Designing a minibinder against an Acidianus ArsA HSP20-like domain-containing protein

The target is the ArsA HSP20-like domain-containing protein from Acidianus, or possibly one domain of it.

Target sequence: MSYTAIDDPDVDIISTKKYLKVFVDLRGKDLQVDKLLLRADNLHIYIYDPISNMIIKIINLPEIVEPLSLTINQRNDTITLTVKKINY

Starting minibinder: LIDILEQLIQQYKGNPNIQELARELMEEIKEIEELISEEQKEQYERNFNQMKEAIKEEVKRGNEERLENVLRMLLEMLREIRENLKQQQ

Co-folded model of the target and the binder:
């Protein structure tokens, strides 16, 4: 695997009444998107690549969420995340 | 990142959990810096800057329990990174 630095991925966050929807654009990053590991806490989503042994992104969330509500949809080179707000 | 972890130890004298997590994080970072190649330095510097920003945001929010959770998550991730780097040597 190459040790070339990975450019910071584009992240877009849409806030609805009950949920945050997070879109992560990984196009052109030379990643196996289906192998990425995602973890959450109340205000962050952590994207880790175990193949390159690096953190791809720590996403700061604008509102407090329930980490166990995190759902992940991977489509090609994009990840769509949905997480429920605690204080909606 | 080391600089903010040192500040946490001084700022949170009433919270030994935060202090201990900060010290453990500093140790993991120093070990990782000794193990990474020059080609990896730029990416790990970005990783450390992202961790620093996450910590700064939690300090601003003032919730010590959430700060502990962030530090604990970062520590787990750094330990995985350090262990994998040692196996690759």
């Amino acid at each position: 695997m190459s040790y070339t630095a990975i450019d910071d991925p584009d992240v877009d966050i849409i806030s609805t009444k009950k949920y945050l929807k997070v879109f992560v654009d990984l196009r052109g990053k030379d990643l196996q998107v289906d192998k990425l590991l995602l973890r959450a806490d109340n205000l962050h989503i952590y994207i880790y690549d175990p193949i390159s042994n690096m953190i791809i992104k720590i996403i700061n969330l604008p509102e407090i969420v329930e980490p166990l509500s995190l759902t992940i949809n991977q489509r090609n080179d994009t990840i769509t995340l949905t997480v429920k707000k605690i204080n909606y | 990142l080391i600089d903010i972890l040192e500040q946490l130890i001084q700022q949170y004298k009433g919270n030994p959990n935060i202090q201990e997590l900060a010290r453990e994080l500093m140790e993991e970072i120093k070990e990782i810096e000794e193990l990474i190649s020059e080609e990896q330095k730029e990416q790990y510097e970005r990783n450390f800057n992202q961790m620093k920003e996450a910590i700064k945001e939690e300090v601003k929010r003032g919730n010590e329990e959430r700060l502990e959770n962030v530090l604990r998550m970062l520590l787990e991730m750094l330990r995985e990174i350090r262990e994998n780097l040692k196996q690759q040597q």

All structures and binding effects described here come from computation rather than measurement.

What does Y44F do in the binder's third helix, where Tyr44 hydrogen-bonds to the backbone of target Asn53? The mutation is predicted to be advantageous, and this variant becomes the template, the design on which new mutations are made. Phe44 rests against Asn53, while binder Gln43 and Asn47 gain hydrogen bonds to the target backbone around Ser52 and Asn53. Removing the hydroxyl may let these neighbours take over the bonding.

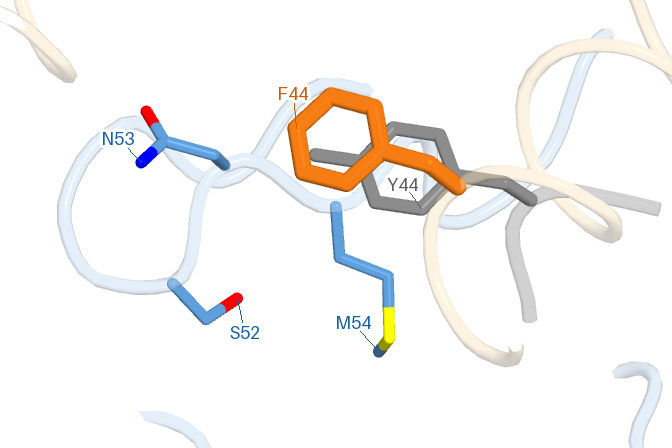
Y44F beside target Ser52, Asn53 and Met54, with the old side chain in gray, the new one in orange and target residues in blue. The close-ups each come from a single predicted structure, whose polar contacts are dashed; the text follows the consensus of the predictions, so the two can differ.

Binder Phe44 now lies against target Asn53, while in the fourth helix Glu76 grazes target Arg39 and Glu80 forms a salt bridge with it. How do F44Y, E76N and E80D fare together? They bring a large predicted loss, and the template stays. Tyr44 recovers its hydrogen bond, but those its neighbours gained disappear. Asn76 has no lasting contact, and Asp80 hardly reaches Arg39. Restoring the hydroxyl and withdrawing negative charge from the arginine may both contribute.

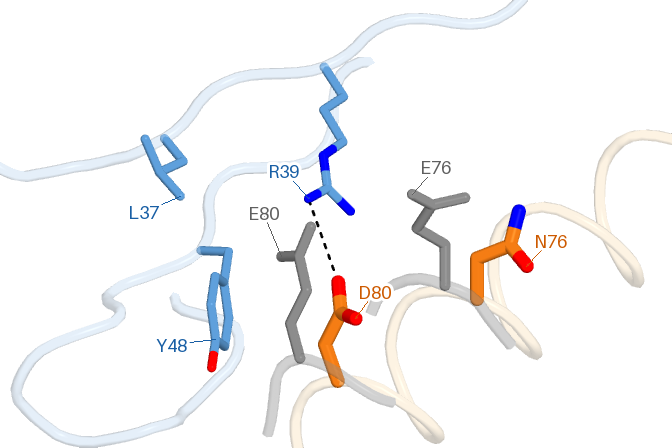
E80D and E76N, with target Leu37, Arg39 and Tyr48.

What follows from R46V, Q50S, M77W and E80W? In the template, Arg46 skims target Asp7, Gln50 bonds to the backbone of target Ile55 and Ile58, Met77 sits on target Tyr46 and Ile55, and Glu80 pairs with target Arg39. The variant is predicted to bind far worse. It cannot be placed reliably, so its contacts are unknown. Two tryptophans may crowd the interface, and serine may be too short to replace glutamine.

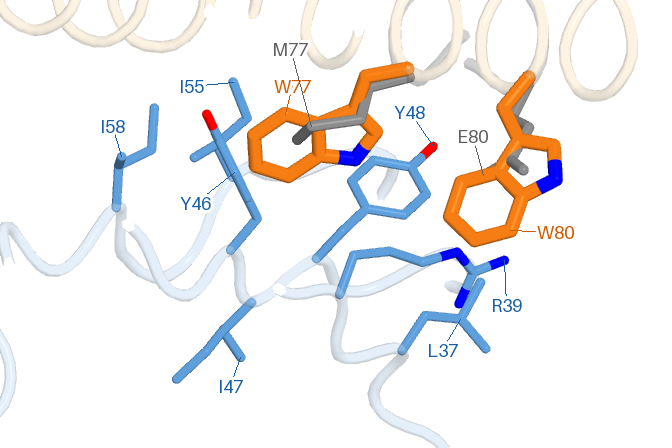
M77W and E80W among target residues including Arg39, Tyr46, Tyr48 and Ile55.

Binder Asn84 hydrogen-bonds to target Tyr48, Asn53 and the Pro50 backbone. Binder Leu85 also meets Asn53, Glu80 holds its salt bridge, and Glu57 brushes target Asn60. What happens with E57K, E80D, N84T and L85V? The set is predicted to be severely damaging, and no dependable binding arrangement emerges. Disturbing the polar contacts of binder positions 80 and 84 together is a plausible cause, though no mutation is tested alone here.

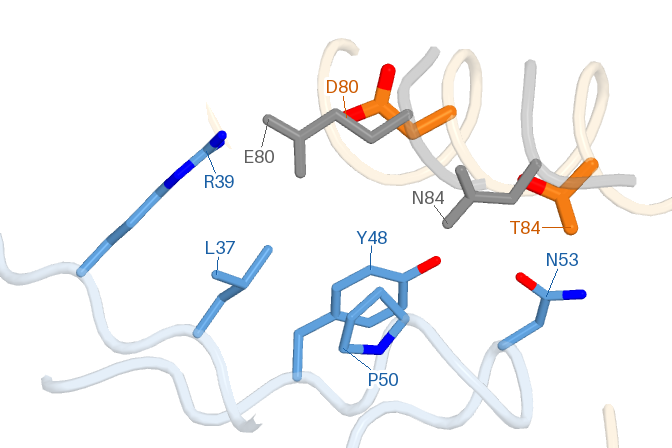
N84T and E80D near target Arg39, Tyr48, Pro50 and Asn53.

How does the binder respond to V70N, given that Val70 makes only light contact with target Asp41, His44 and Tyr46? This single mutation causes a large predicted loss and leaves the binder's placement uncertain. Such faint contacts do not explain the result. Asparagine favors helices poorly, and its amide may lack partners at this site.

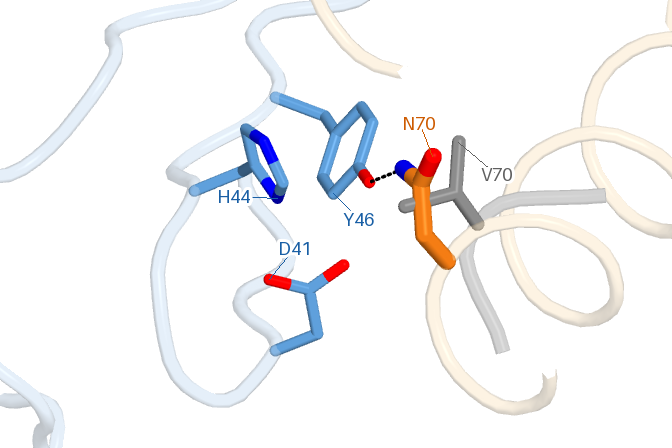
V70N facing target Asp41, His44 and Tyr46.

What does N84E do on its own, replacing the amide that bonds to target Tyr48, Asn53 and the Pro50 backbone? The variant is predicted to bind worse, so the template still carries only Y44F. Glu84 loses those bonds and merely grazes Pro50 and Asn53. Glutamate is longer than asparagine and, when charged, cannot donate a hydrogen bond, which probably makes it a poor match here.

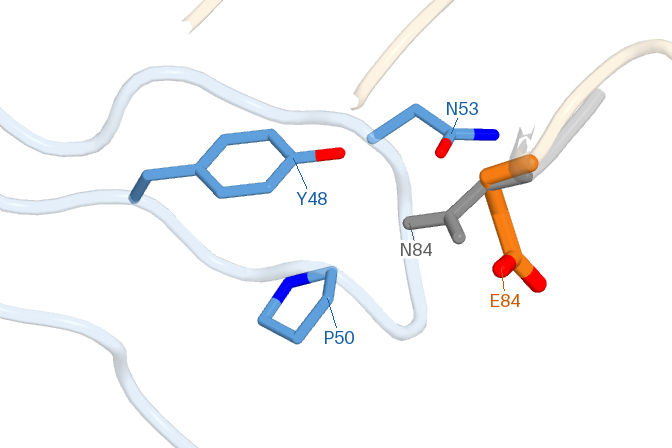
N84E with target Tyr48, Pro50 and Asn53.

Binder Phe44 and Leu85 both lean on target Asn53, and binder Arg66 lies against target Ile64. What is the effect of F44M, R66T and L85A? The result is a predicted gain, and all three enter the template. Met44 and Ala85 touch Asn53 only lightly, Thr66 settles on target Leu43, and the backbone of binder Ile81 gains a hydrogen bond to Asn53, although other bonds to that residue vanish. Less bulk around Asn53 may let the helices seat more comfortably.

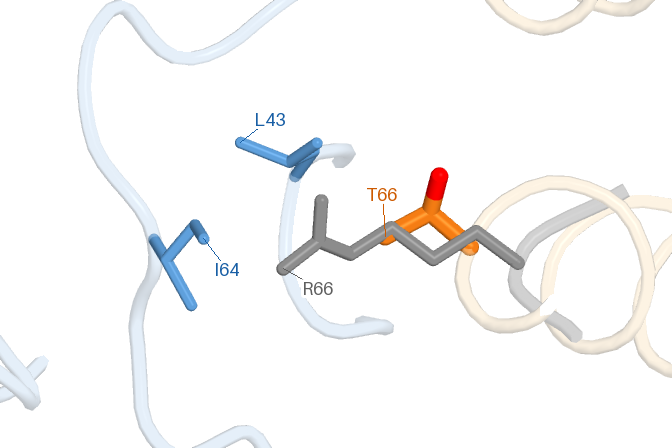
R66T with target Leu43 and Ile64.

How do Q50L, E80N, I81M and Q88S compare with this template? Binder Gln50 bonds to the target backbone at Ile55 and Ile58, as binder Gln88 does at Ile51. Binder Glu80 pairs with target Arg39, and Ile81 covers target Tyr48 and Ile55. The combination is predicted to be damaging and is dropped. Leu50 and Asn80 keep some packing, Met81 preserves the contacts of isoleucine, Ser88 disengages, and binder Glu76 takes up Arg39. Losing the backbone bonds from positions 50 and 88 is a likely cost.

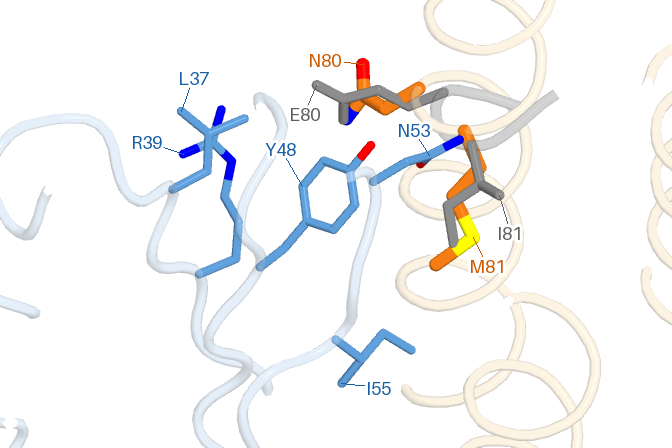
I81M and E80N beside target Arg39, Tyr48, Asn53 and Ile55.

Binder Asn69 hydrogen-bonds to target Asn42. What happens when N69G removes its side chain? The mutation is predicted to be tolerated, with essentially no change, and the template keeps asparagine. Gly69 only brushes target Asp41. The bond to this target loop may be worth little because water can satisfy the same groups.

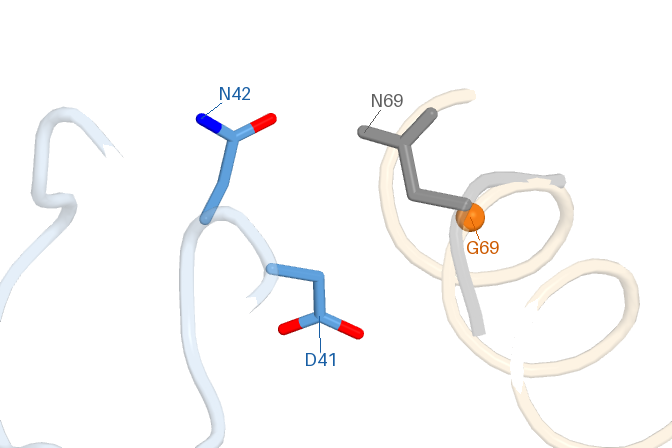
N69G next to target Asp41 and Asn42.

What comes of E58L, R61I, N69R and I81N? Binder Glu58 bonds to target His44, Arg61 rests on target Leu43, Asn69 bonds to target Asn42, and Ile81 lies across target Tyr48 and Ile55. A large predicted loss follows, with no trustworthy model of the complex. Putting polar asparagine on that hydrophobic patch may be costly, but the other three mutations could share the blame.

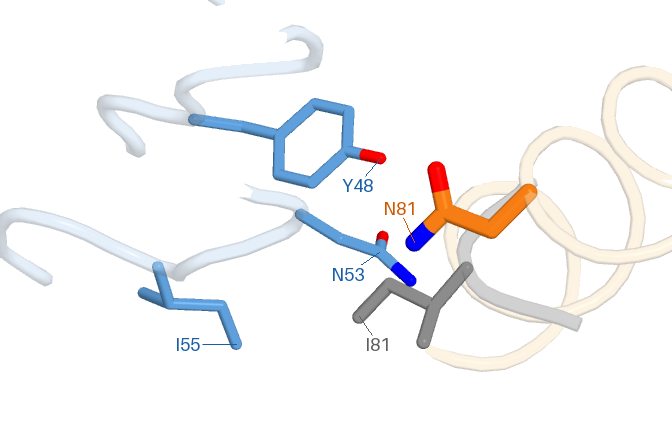
I81N with target Tyr48, Asn53 and Ile55, the variant superimposed on the template's pose.

Binder Ala54 contacts target Ile58, Val70 contacts target His44, and Met73 spans target Arg39 and Tyr46. How does a variant with A54D, V70T and M73V fare? It is predicted to bind better and becomes the template. Asp54 hydrogen-bonds to target His44 and Asn60, Val73 fits against target Asp41 and Tyr46, and Thr70 makes only light contacts. The new polar bonds may contribute, though their effect is not isolated. Threonine keeps valine's branched shape, which could explain why position 70 accepts it more readily than asparagine.

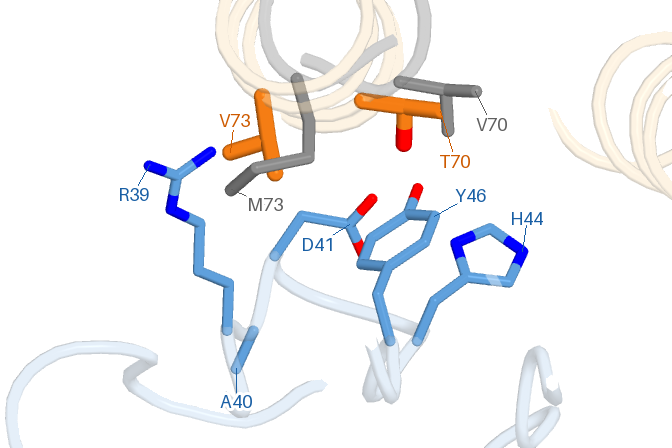
M73V and V70T near target Arg39, Asp41, His44 and Tyr46.

What do D54T, N69H, E80R and Q88W do together? Binder Asp54 bonds to target His44 and Asn60, Asn69 bonds to target Asn42, Glu80 pairs with target Arg39, and Gln88 skims the target loop around Ile51. The outcome is a predicted loss, leaving the template unchanged. Thr54 touches target His44 and Ile58 without hydrogen bonds, His69 retains the Asn42 bond, Arg80 lies on target Leu37 and Tyr48, and Trp88 finds no stable partner. The missing aspartate bonds and a positive charge near Arg39 are both plausible causes.

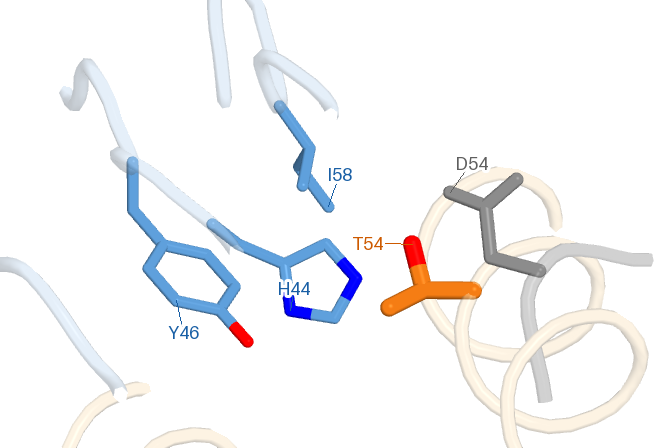
D54T with target His44, Tyr46 and Ile58, the template superimposed on the variant's pose.

Binder Met77 sits against target Arg39, Tyr46 and Ile55, Glu80 pairs with that arginine, Ile81 covers target Tyr48 and Ile55, and Glu57 has no regular partner. What is the effect of E57D, M77L, E80M and I81M? The set is predicted to be advantageous and is carried forward. Asp57 stays free, Leu77 keeps the same partners, Met80 rests on Tyr48, and Met81 adds packing against target Asn53. Binder Glu76 takes over the salt bridge, and Leu74 reaches target Tyr46. A more continuous hydrophobic face, with Arg39 still paired, may explain the improvement.

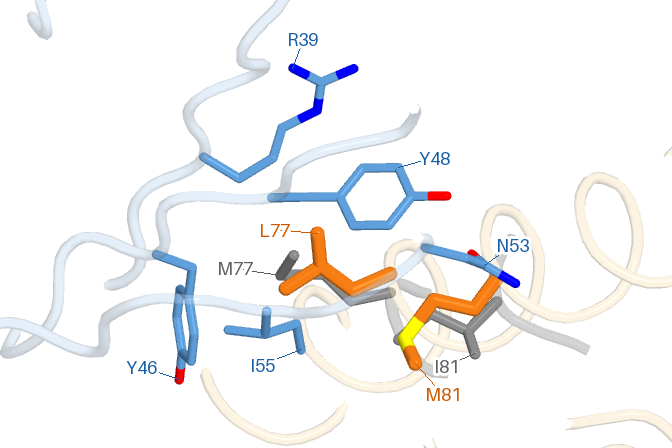
M77L and I81M against target Arg39, Tyr46, Tyr48, Asn53 and Ile55.

How does the new template respond to D54A, E58S, M80F and Q88S? Its Asp54 bonds to target His44, Glu58 leans on target Leu43, Met80 covers target Tyr48, and Gln88 grazes the loop around target Ile51. The mutations are predicted to be tolerated, with no clear difference, and are not kept. The binder shifts: Ala54 meets target Tyr46 and Ile58, Phe80 spans target Leu37 and Tyr48, and the serines make little or no contact. New packing may offset the lost bond to His44.

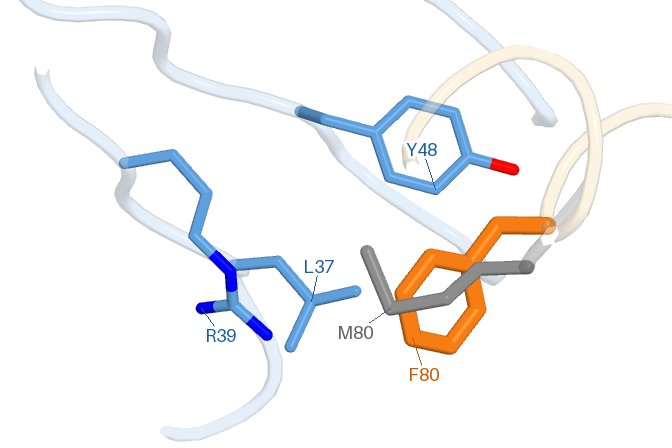
M80F beside target Leu37, Arg39 and Tyr48.

Binder Ala85 only just reaches target Asn53. What happens when A85L restores the original leucine? Binding is predicted to be worse, so alanine stays. Leu85 presses against Asn53, while binder Gln40 and Gln43 lose their hydrogen bonds to the target backbone at Ser52 and Ile55. The added bulk seems to disturb the neighbouring helix's fit, which suggests that L85A contributes to the earlier predicted gain.

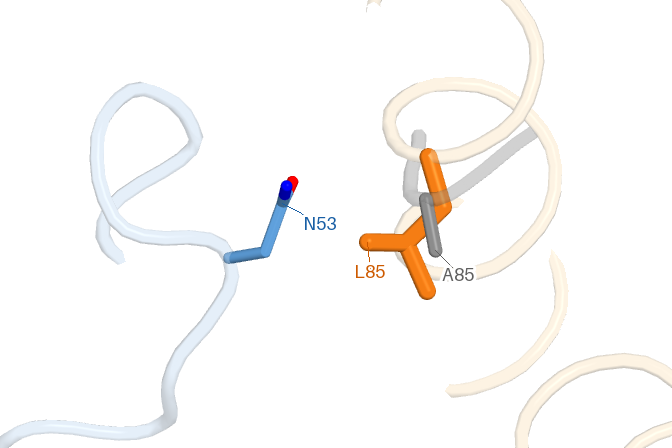
A85L next to target Asn53.

What follows from Q40E, M80Y and M81D? Binder Gln40 bonds to the backbone of target Ser52 and touches target Met54, Met80 rests on target Tyr48, and Met81 contacts target Tyr48, Asn53 and Ile55. The variant is predicted to bind far worse, and its position on the target is unresolved. Burying aspartate's charge on a hydrophobic patch is the likeliest problem, since an aromatic ring at position 80 is tolerated in another variant, but these effects cannot be separated.

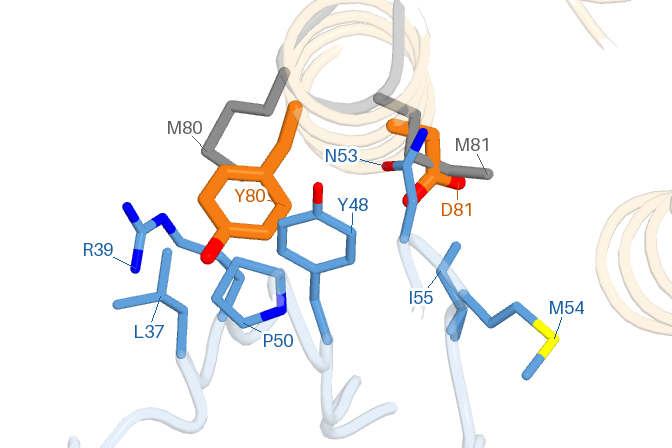
M81D and M80Y near target Tyr48, Asn53 and Ile55, the variant superimposed on the template's pose.

Binder Glu58 touches target Leu43, Leu74 touches target Tyr46, and Asn84 bonds to target Tyr48 and the Pro50 backbone. How do E58M, L74F and N84D fare? They produce a predicted loss. Met58 and Phe74 make only glancing contacts, and Asp84 keeps the bond to Tyr48 but loses the one to Pro50. Aspartate cannot donate to a backbone carbonyl, a possible cause shared with N84E, and looser packing may add to the cost.

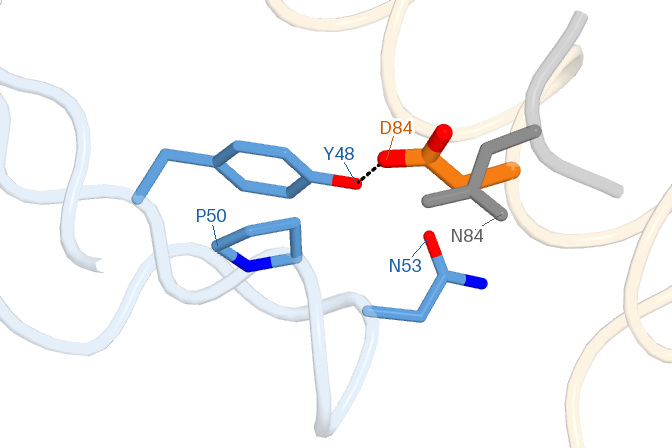
N84D with target Tyr48, Pro50 and Asn53.

The best design overall is the template reached with E57D, M77L, E80M and I81M, which also carries Y44M, A54D, R66T, V70T, M73V and L85A relative to the start. It is predicted to bind far better than the starting minibinder, and its interface is modelled with confidence.

Final sequence: LIDILEQLIQQYKGNPNIQELARELMEEIKEIEELISEEQKEQMERNFNQMKEDIKDEVKRGNEETLENTLRVLLELLRMMRENAKQQQ

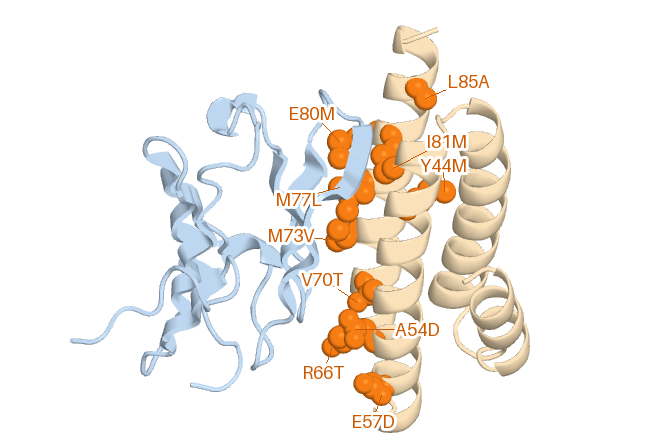
The whole final complex, with the target in pale blue, the binder in pale orange and side chains that differ from the start as orange spheres.

The predictions favor a binder that covers the target's strand residues Tyr46, Tyr48, Ile55 and Ile58 with medium-sized hydrophobic side chains, here Met51, Val73, Leu74, Leu77, Met80 and Met81. Beside this patch, they favor amides that can bond to exposed target backbone: binder Gln40, Gln43, Asn47 and Gln50 on the third helix, and Asn84 on the fourth. Acidic side chains complete the modelled interface, with binder Asp54 bonding to target His44 and binder Glu76 or Glu80 pairing with target Arg39. The predictions also favor small alanine over leucine at binder position 85, and valine or threonine at 70, while position 69 appears more forgiving.

The clearest things to avoid, each predicted to be damaging alone, are asparagine at binder position 70, glutamate at 84 and leucine at 85. Polar or charged residues at 81, paired tryptophans at 77 and 80, and removal of the amide at 50 also look unfavorable, although that evidence comes only from variants with several mutations.